Researcher: The target is a capsular polysaccharide synthesis enzyme from Bacillales, an enzyme that helps build the sugar coat around the cell, and the sequence may cover just one of its domains. The binder is a nanobody of 121 residues.

Target sequence: MKLTVVGLGYIGLPTSIMFAKHGVDVLGVDINQQTIDKLQSGQISIEEPGLQEVYEEVLSSGKLKVSTTPEASDVFIIAVPTPNNDDQYRSCDISLVMRALDSILPFLEKGNTIIVESTIAPKTMDDFVKPVIENLGFTIGEDIYLVHCPERVLPGKF

Starting nanobody: QVQLQESGGGLVQAGGSLRLSCAASGRTFSIMMMGWFRQAPGTEREFVAAIHRRADVTYYADSVKGRFTISIDKAKNTVYLQMNSLKPEDTAVYYCAAGEDFSLSDDYDYWGQGTQVTVSS

Here is the predicted structure of the unmutated complex.
């Protein structure tokens, strides 16, 4: 099984590392080249106690690789931030989720699973995420499995 | 760098139709969204319609749903706005826009110079 995780911040990097520790082949993806350069140099890009040592292990084993570009995979996790808009109502900005989704579209195949781990409203999944996948010709629940998991995805839950 | 060129504006009677075109040139591979906005004198520029370039998903302002249709010819990098059942309140300068990020607000990255649409009663 191959897993691609898009977004290597405070949600996605620990997720990537923990899956790799459990023997999954993981590609971590972030659009920020500086983040990728730092990770490739052996240093984690976030402050999280205890994570650096596990990262070094999974990097040296080759179970976790990092890139700015996604690849074909069995499962895709979208774990990008959803910052508040600057508008009067402080609504959630979904632009990063939509960019992450757009980046994986060329690699989607029947049988794939897409997990949105980013915090978004259920209506956002229905109104914005689901239509993009369906309009490419996939049937959600038959060809592509689409899951919203606002809690951290753990290897035992696969 | 992306350049946008609109065409198709003009004068039309209420109830009539117009088709706007917008050709994109330059580094278009990075464009996720293409769309149309409009501005009448003394008002803020407002969203009309947009299309997700890769997936062809369309979005419309409530005021134009059922009357306007956005479409794209990806080979020509050209987006169209078919405007039917036009009303005098549709009178505005129509702007083509292209964005590298998802948005239905007027914060797109690239803008055309606009084309005038005038609907007479």
């Amino acid at each position: 099984m191959k897993l691609t995780v898009v977004g290597l911040g405070y949600i996605g990097l620990p997720t990537s590392i923990m899956f790799a520790k459990h023997g999954v082949d993981v590609l971590g993806v972030d659009i920020n080249q500086q983040t990728i350069d730092k990770l490739q140099s052996g240093q984690i890009s976030i402050e999280e106690p205890g994570l650096q040592e596990v990262y070094e292990e999974v990097l040296s084993s080759g179970k976790l690789k990092v890139s700015t570009t996604p690849e074909a995979s069995d499962v895709f996790i979208i774990a990008v931030p959803t910052p508040n808009n600057d508008d009067q109502y402080r609504s959630c900005d979904i632009s990063l989720v939509m960019r992450a989704l757009d980046s994986i579209l060329p690699f989607l195949e029947k049988g794939n699973t897409i997990i949105v781990e980013s915090t978004i409203a259920p209506k956002t999944m229905d109104d914005f995420v689901k239509p993009v996948i369906e309009n490419l010709g996939f049937t959600i629940g038959e060809d592509i499995y689409l899951v919203h998991c606002p809690e951290r995805v753990l290897p035992g839950k696969f | 760098q992306v350049q946008l060129q609109e065409s198709g504006g003009g004068l039309v009677q209420a109830g009539g139709s117009l088709r706007l075109s917008c050709a994109a040139s330059g580094r278009t591979f990075s464009i996720m969204m293409m769309g149309w906005f409009r501005q009448a004198p003394g008002t803020e520029r407002e969203f009309v319609a947009a299309i997700h370039r890769r997936a062809d998903v369309t979005y419309y302002a409530d005021s134009v749903k059922g009357r306007f249709t956005i479409s794209i010819d990806k080979a020509k990098n050209t987006v169209y706005l078919q405007m039917n059942s036009l009303k005098p309140e549709d009178t505005a300068v129509y702007y083509c826009a292209a964005g590298e990020d998802f948005s239905l607000s007027d914060d797109y990255d690239y803008w055309g110079q606009g084309t005038q649409v005038t609907v007479s009663s």

Where does the nanobody sit?

Modeller: On a mostly helical surface of the target. Much of it is greasy: I94, M98, L105, P106, F128, P131, V132 and L136. Two charged residues, R99 and D102, lie among them, with N135 nearby. Both the structures and the outcomes discussed here are computed, not measured, so real binding could turn out differently. Binder numbering simply runs along the chain.

Researcher: How does the starting design hold that surface?

Modeller: In the model, binder M32 in CDR1 packs against target R99 and D102. In CDR2, H52 hydrogen-bonds to D102 and touches V132, R54 forms a salt bridge with D102, A55 and V57 sit against V132, and Y59 covers F128. The backbones of A55 and D56 hydrogen-bond to N135. In CDR3, D101 pairs with R99, and F102 packs on I94, M98 and F128. This design is the first reference.

Researcher: Take a variant with three substitutions in CDR2, R54H, D56Y and Y59K, and one in CDR3, F102L. What happens?

Modeller: Predicted affinity is much lower, and the reference stays. The model finds no reliable way to dock this variant, so there are no new contacts to compare. Y59K may contribute, since it replaces an aromatic ring on target F128 with a charged chain, but four substitutions arrive together and none can be singled out.

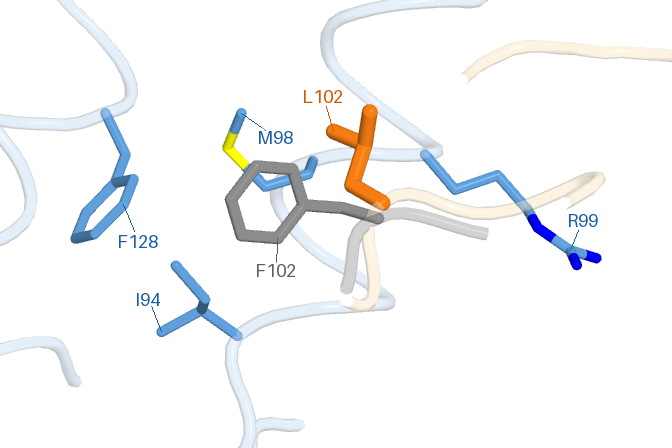
F102L on the earlier design's pose, near target I94, M98, R99 and F128, with the old side chain gray, the new one orange and the target's residues blue. Throughout, dashed lines are the polar contacts of just the one model drawn; a bond that most other predictions lack is treated as absent in the text.

Researcher: The next variant has M32I in CDR1 and H52F in CDR2.

Modeller: Predicted binding is much stronger, and this variant becomes the reference. I32 keeps the contacts M32 had with target R99 and D102. H52 gives up its hydrogen bond to D102, but F52 reaches M98, D102, L105 and V132. The R54 side chain also gains a hydrogen bond to the backbone of D102, and the E100 backbone gains one to R99. A likely reason is that a large, greasy ring suits this greasy patch better than a polar one, though the two substitutions are not separated.

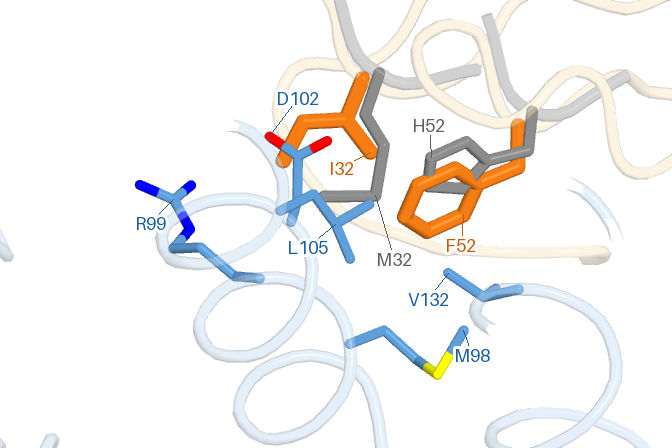
H52F and M32I, with target M98, R99, D102, L105 and V132.

Researcher: On that reference, what do D56M in CDR2 and L104E in CDR3 do?

Modeller: They leave predicted affinity much lower, so the reference is unchanged. In the reference, L104 packs on target F128 and the D56 backbone bonds to N135; for the variant, no trustworthy pose emerges. L104E would set a negative charge against a greasy ring, which probably hurts, but D56M could share the blame.

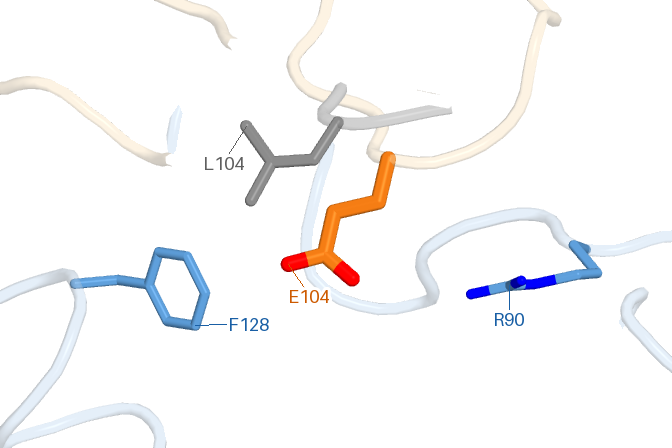
L104E, with target R90 and F128.

Researcher: And A55S with Y59W, both in CDR2?

Modeller: Much weaker predicted binding; the reference stays. A55 nestles against target V132 and L136, while Y59 covers F128. The model loses confidence in the docking once both change. Serine brings a polar group to a greasy contact, and tryptophan is bulkier than tyrosine, so either could be at fault.

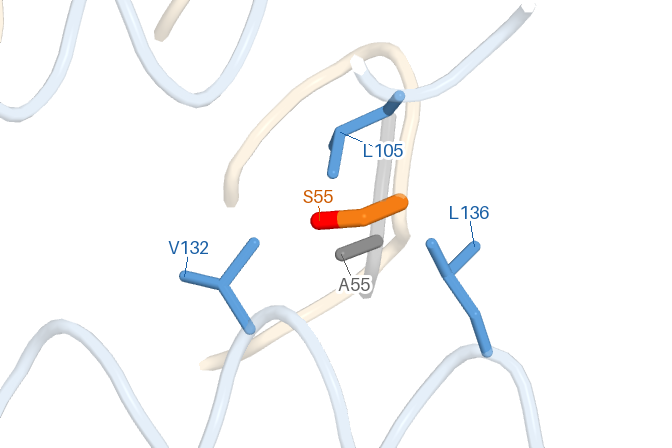
A55S, with target L105, V132 and L136.

Researcher: Now F52A and R54Y in CDR2, together with F102Y and L104F in CDR3.

Modeller: Predicted affinity falls a long way, and the reference holds. F52 was packing on target M98, D102, L105 and V132, and R54 was pairing with D102 while lying along L105 and P106. The variant has no dependable pose. F52A removes most of a greasy side chain and R54Y removes a positive charge, both plausible losses, but the four substitutions cannot be untangled.

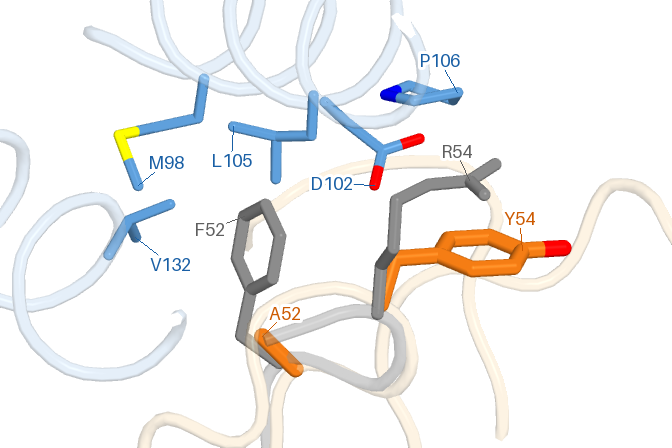
R54Y and F52A on the earlier design's pose, with target M98, D102, L105, P106 and V132.

Researcher: What about I32V in CDR1, F52Y and D56G in CDR2, and E100G in CDR3?

Modeller: Here too predicted binding is much weaker, so nothing is carried forward. The reference's I32 touches target R99 and D102, F52 covers the greasy patch, and the backbones of D56 and E100 bond to N135 and R99. None of this can be traced in the variant, whose docking stays unresolved. The extra hydroxyl of F52Y may sit poorly among greasy neighbours, but that is only one of four changes.

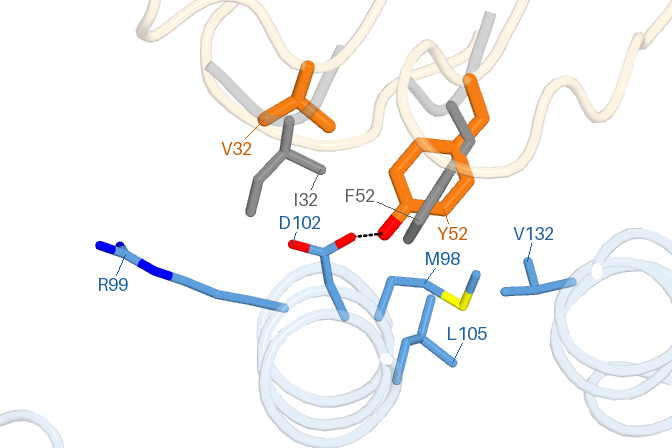
F52Y and I32V, with target M98, R99, D102, L105 and V132.

Researcher: The next variant changes four neighbours in CDR2: R54M, A55D, D56Q and V57G.

Modeller: Predicted affinity is much lower, and the reference remains. This stretch supplies the salt bridge to target D102, the packing on V132 and L136, and the backbone bonds to N135. With all four residues altered, the model cannot place the binder with confidence. Losing the positive charge at 54 and putting a negative one against greasy residues at 55 are both likely to cost something.

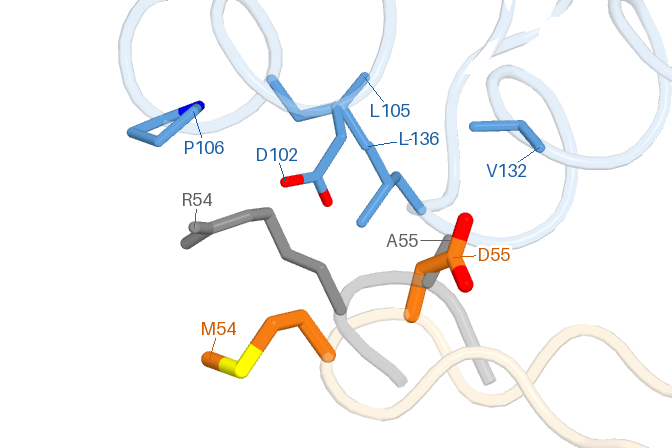
A55D and R54M on the earlier design's pose, with target D102, L105, P106, V132 and L136.

Researcher: Then D56N in CDR2 with D101W in CDR3.

Modeller: Predicted binding is plainly weaker, though the fall is smaller than a collapse, and the reference stays. N56 keeps the backbone hydrogen bond to target N135. W101 packs on S95, L96 and R99, but the salt bridge that D101 made with R99 is gone. The lost charge pair is the likelier cause, since the contact at 56 survives.

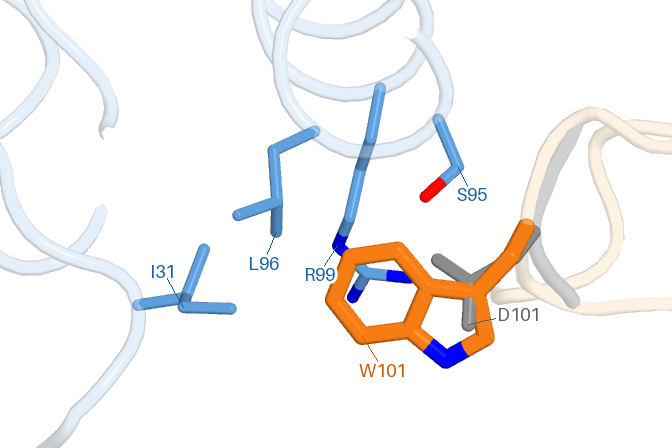
D101W, with target I31, S95, L96 and R99.

Researcher: Consider F29S in CDR1, D56A in CDR2, and G99S with D101E in CDR3.

Modeller: Predicted affinity is higher, and this variant becomes the reference. E101 retains the salt bridge to target R99, and A56 retains the backbone bond to N135. Positions 29 and 99 have no steady contact with the target before or after. R54 loses its hydrogen bond to the backbone of D102 but keeps its salt bridge. The contacts do not explain the gain, and no one substitution can claim it.

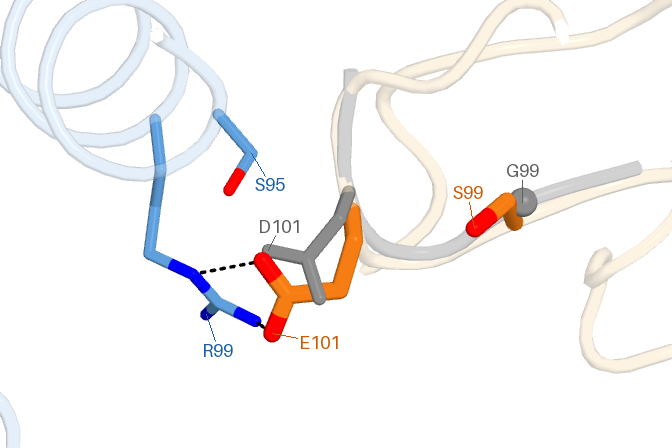
D101E and G99S, with target S95 and R99.

Researcher: From there, F52N, R54K and A55S in CDR2, plus F102Y in CDR3.

Modeller: The result is much weaker predicted binding, and the reference is kept. F52 and F102 were both on target M98, with F102 also on I94 and F128; the variant gives no pose to rely on. F52N and F102Y both add polarity to greasy contacts, a reasonable suspicion rather than a proven cause.

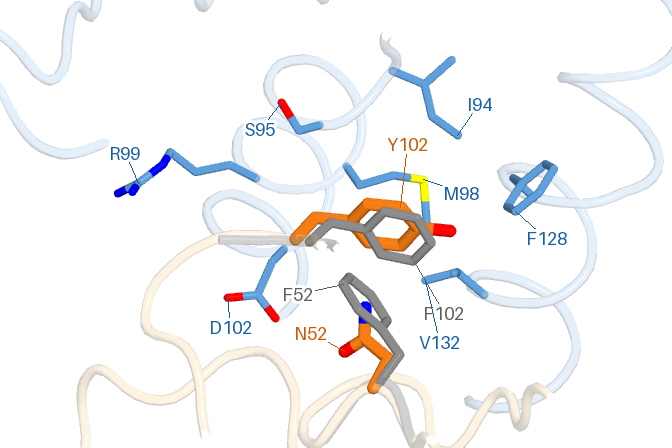
F102Y and F52N on the earlier design's pose, with target I94, S95, M98, R99, D102, F128 and V132.

Researcher: A smaller CDR2 variant: F52Y and R54K.

Modeller: Predicted affinity is again much lower, and the reference stands. This time the pose is readable. Y52 gains a hydrogen bond to target D102 and touches L105, but loses M98. K54 keeps the salt bridge to D102 yet drops its packing on L105 and P106, and the A56 backbone bond to N135 disappears. So keeping the positive charge at 54 is not enough here; the lost greasy contact may matter more.

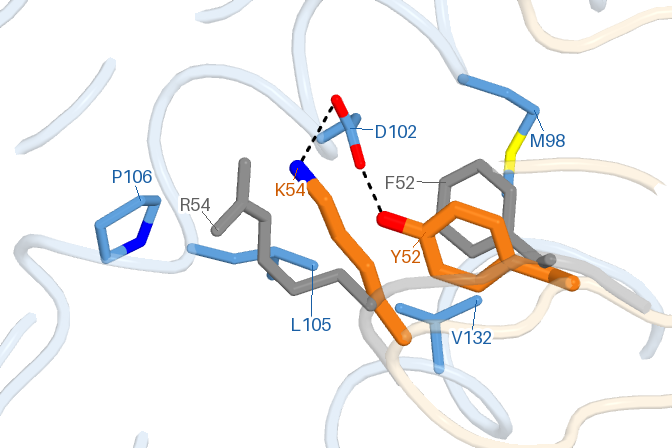
F52Y and R54K, with target M98, D102, L105, P106 and V132.

Researcher: What if F52H in CDR2 comes with S99D in CDR3?

Modeller: Predicted binding is much weaker, and the reference does not change. H52 hydrogen-bonds to target D102 but lets go of M98 and V132. Nearby, R54 loses its salt bridge to D102 and its packing on P106, while F102 gains a backbone bond to R99. Position 99 still has no steady contact. The more polar ring at 52 probably covers the greasy patch less well.

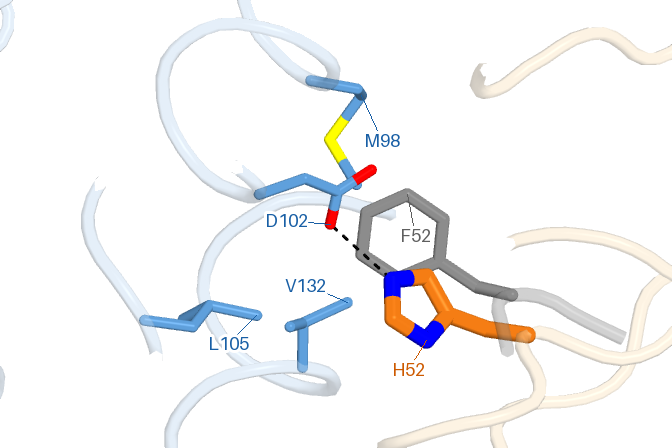
F52H, with target M98, D102, L105 and V132.

Researcher: Next, I32L in CDR1, F52L in CDR2, and S105G with D106L in CDR3.

Modeller: Predicted affinity is about level, so the reference is retained. L32 packs on target R99 and D102, while L52 makes only light contact with M98 and V132. R54 adds packing on D102, and A55 loses L136. Positions 105 and 106 have no steady contact either way. Leucine is smaller than phenylalanine but still greasy, which may be why little is lost.

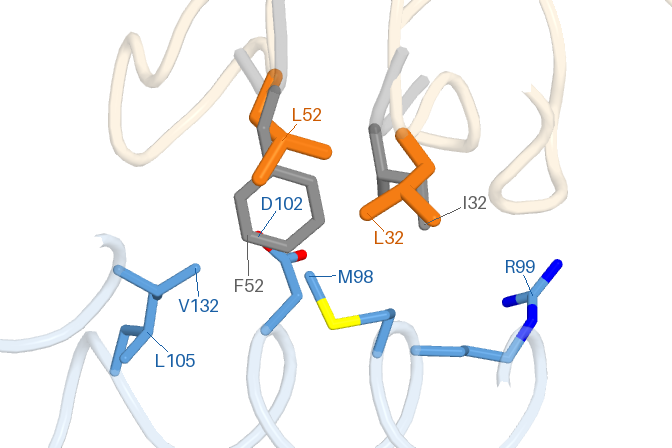
F52L and I32L, with target M98, R99, D102, L105 and V132.

Researcher: Y59V in CDR2, with E100D, E101Q and F102L in CDR3?

Modeller: Predicted binding is much weaker, and the reference stays. The binder also moves to a different place on the target: V59 now meets F19, H22 and V24, Q101 meets R152, and L102 meets F19, I77 and I115. The old contacts with R99 and F128 are gone. Glutamine has no charge to pair with R99, which may help loosen the original pose, but three other substitutions came with it.

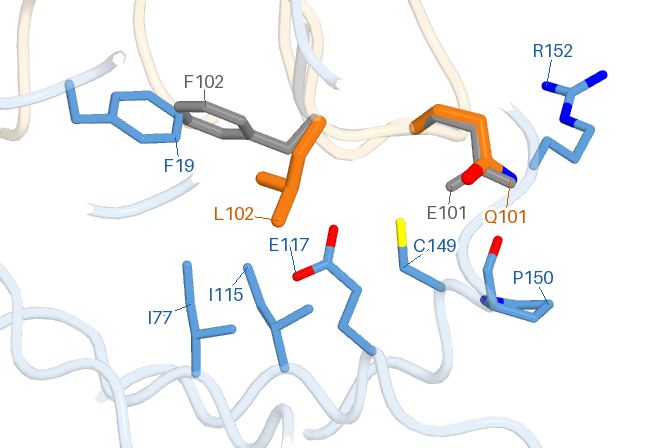
F102L and E101Q, with the old binder laid onto the new pose, near target F19, I77, I115, E117, C149, P150 and R152.

Researcher: And F52Y with Y59A, both in CDR2?

Modeller: Predicted affinity drops far below the reference, which is kept. F52 had target M98, D102 and V132, and Y59 had F128; the variant's position on the target is uncertain. Y59A removes an aromatic ring and F52Y adds a polar group, and the pair cannot be separated.

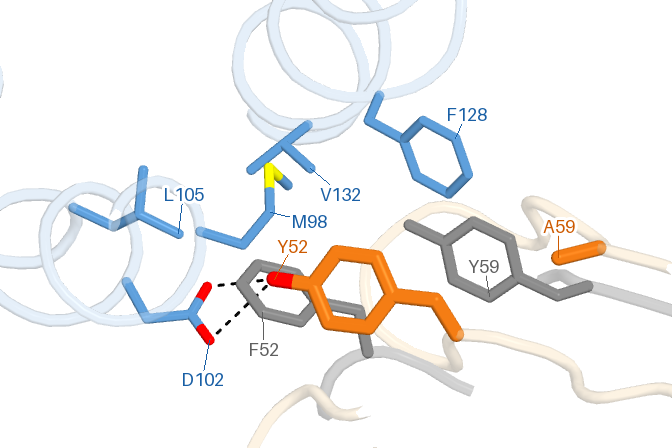
F52Y and Y59A, with target M98, D102, L105, F128 and V132.

Researcher: Now I32M in CDR1, F52L in CDR2, and E101D with S105G in CDR3.

Modeller: Predicted binding is essentially unchanged, so the reference stays. M32 packs on target M98, R99 and D102, and L52 only grazes V132. D101 keeps the salt bridge to R99, while the E100 backbone bond to R99 is lost. The greasy character at 32 and 52 and the negative charge at 101 are all preserved, which fits the level result.

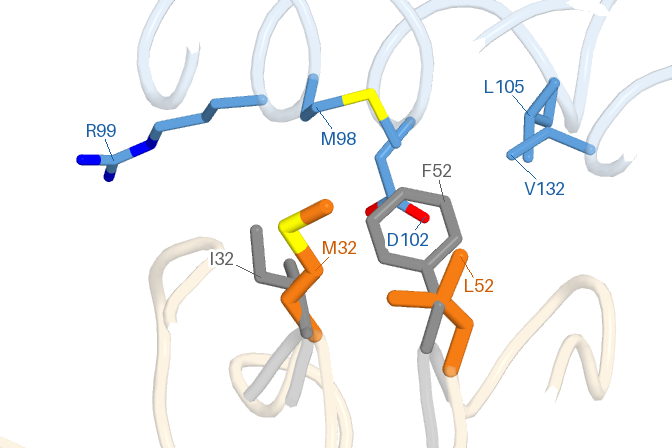
I32M and F52L, with target M98, R99, D102, L105 and V132.

Researcher: Which design is the best overall, and how does it differ from the start?

Modeller: The best is the variant that brought in F29S, D56A, G99S and D101E on top of M32I and H52F. Its predicted binding is much stronger than the starting design's, and its modelled interface is confident.

Final sequence: QVQLQESGGGLVQAGGSLRLSCAASGRTSSIIMMGWFRQAPGTEREFVAAIFRRAAVTYYADSVKGRFTISIDKAKNTVYLQMNSLKPEDTAVYYCAASEEFSLSDDYDYWGQGTQVTVSS

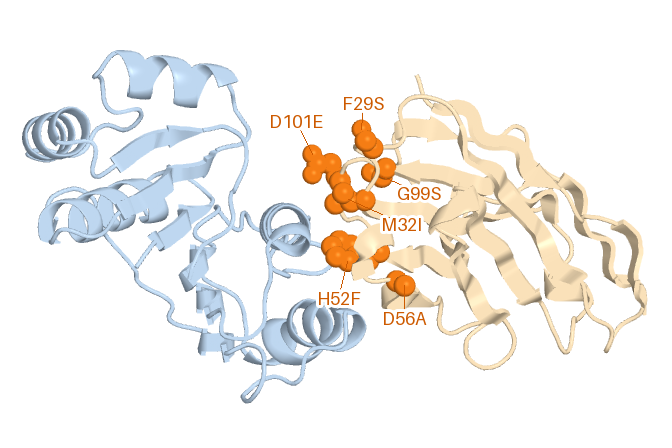
The whole final complex, with the target pale blue, the binder pale orange, and the side chains that differ from the start shown as orange spheres.

Researcher: What does this target want from a binder?

Modeller: The predictions favor a greasy side chain at binder position 52, over target M98 and V132. Phenylalanine serves well and leucine holds level, while histidine, tyrosine, asparagine and alanine appear only in weaker designs. Position 32 accepts isoleucine, leucine or methionine.

Position 101 favors a negative charge facing target R99: aspartate and glutamate both keep the salt bridge, and variants with tryptophan or glutamine do worse. Arginine at 54 both pairs with D102 and packs on L105 and P106; lysine, even with its charge, appears only in weaker variants.

Evidence elsewhere is less direct, because the substitutions came in groups. It favors keeping small A55 and V57 by V132, and the aromatic rings of Y59 and F102 on F128. L104 is also best left alone. At 56, the useful contact is a backbone bond to N135, which aspartate, asparagine and alanine can all keep.

What to avoid is added charge or polarity against the greasy surface, and loss of the charges that face R99 and D102. A new hydrogen bond to D102 from position 52 did not make up for lost greasy contact in the predictions.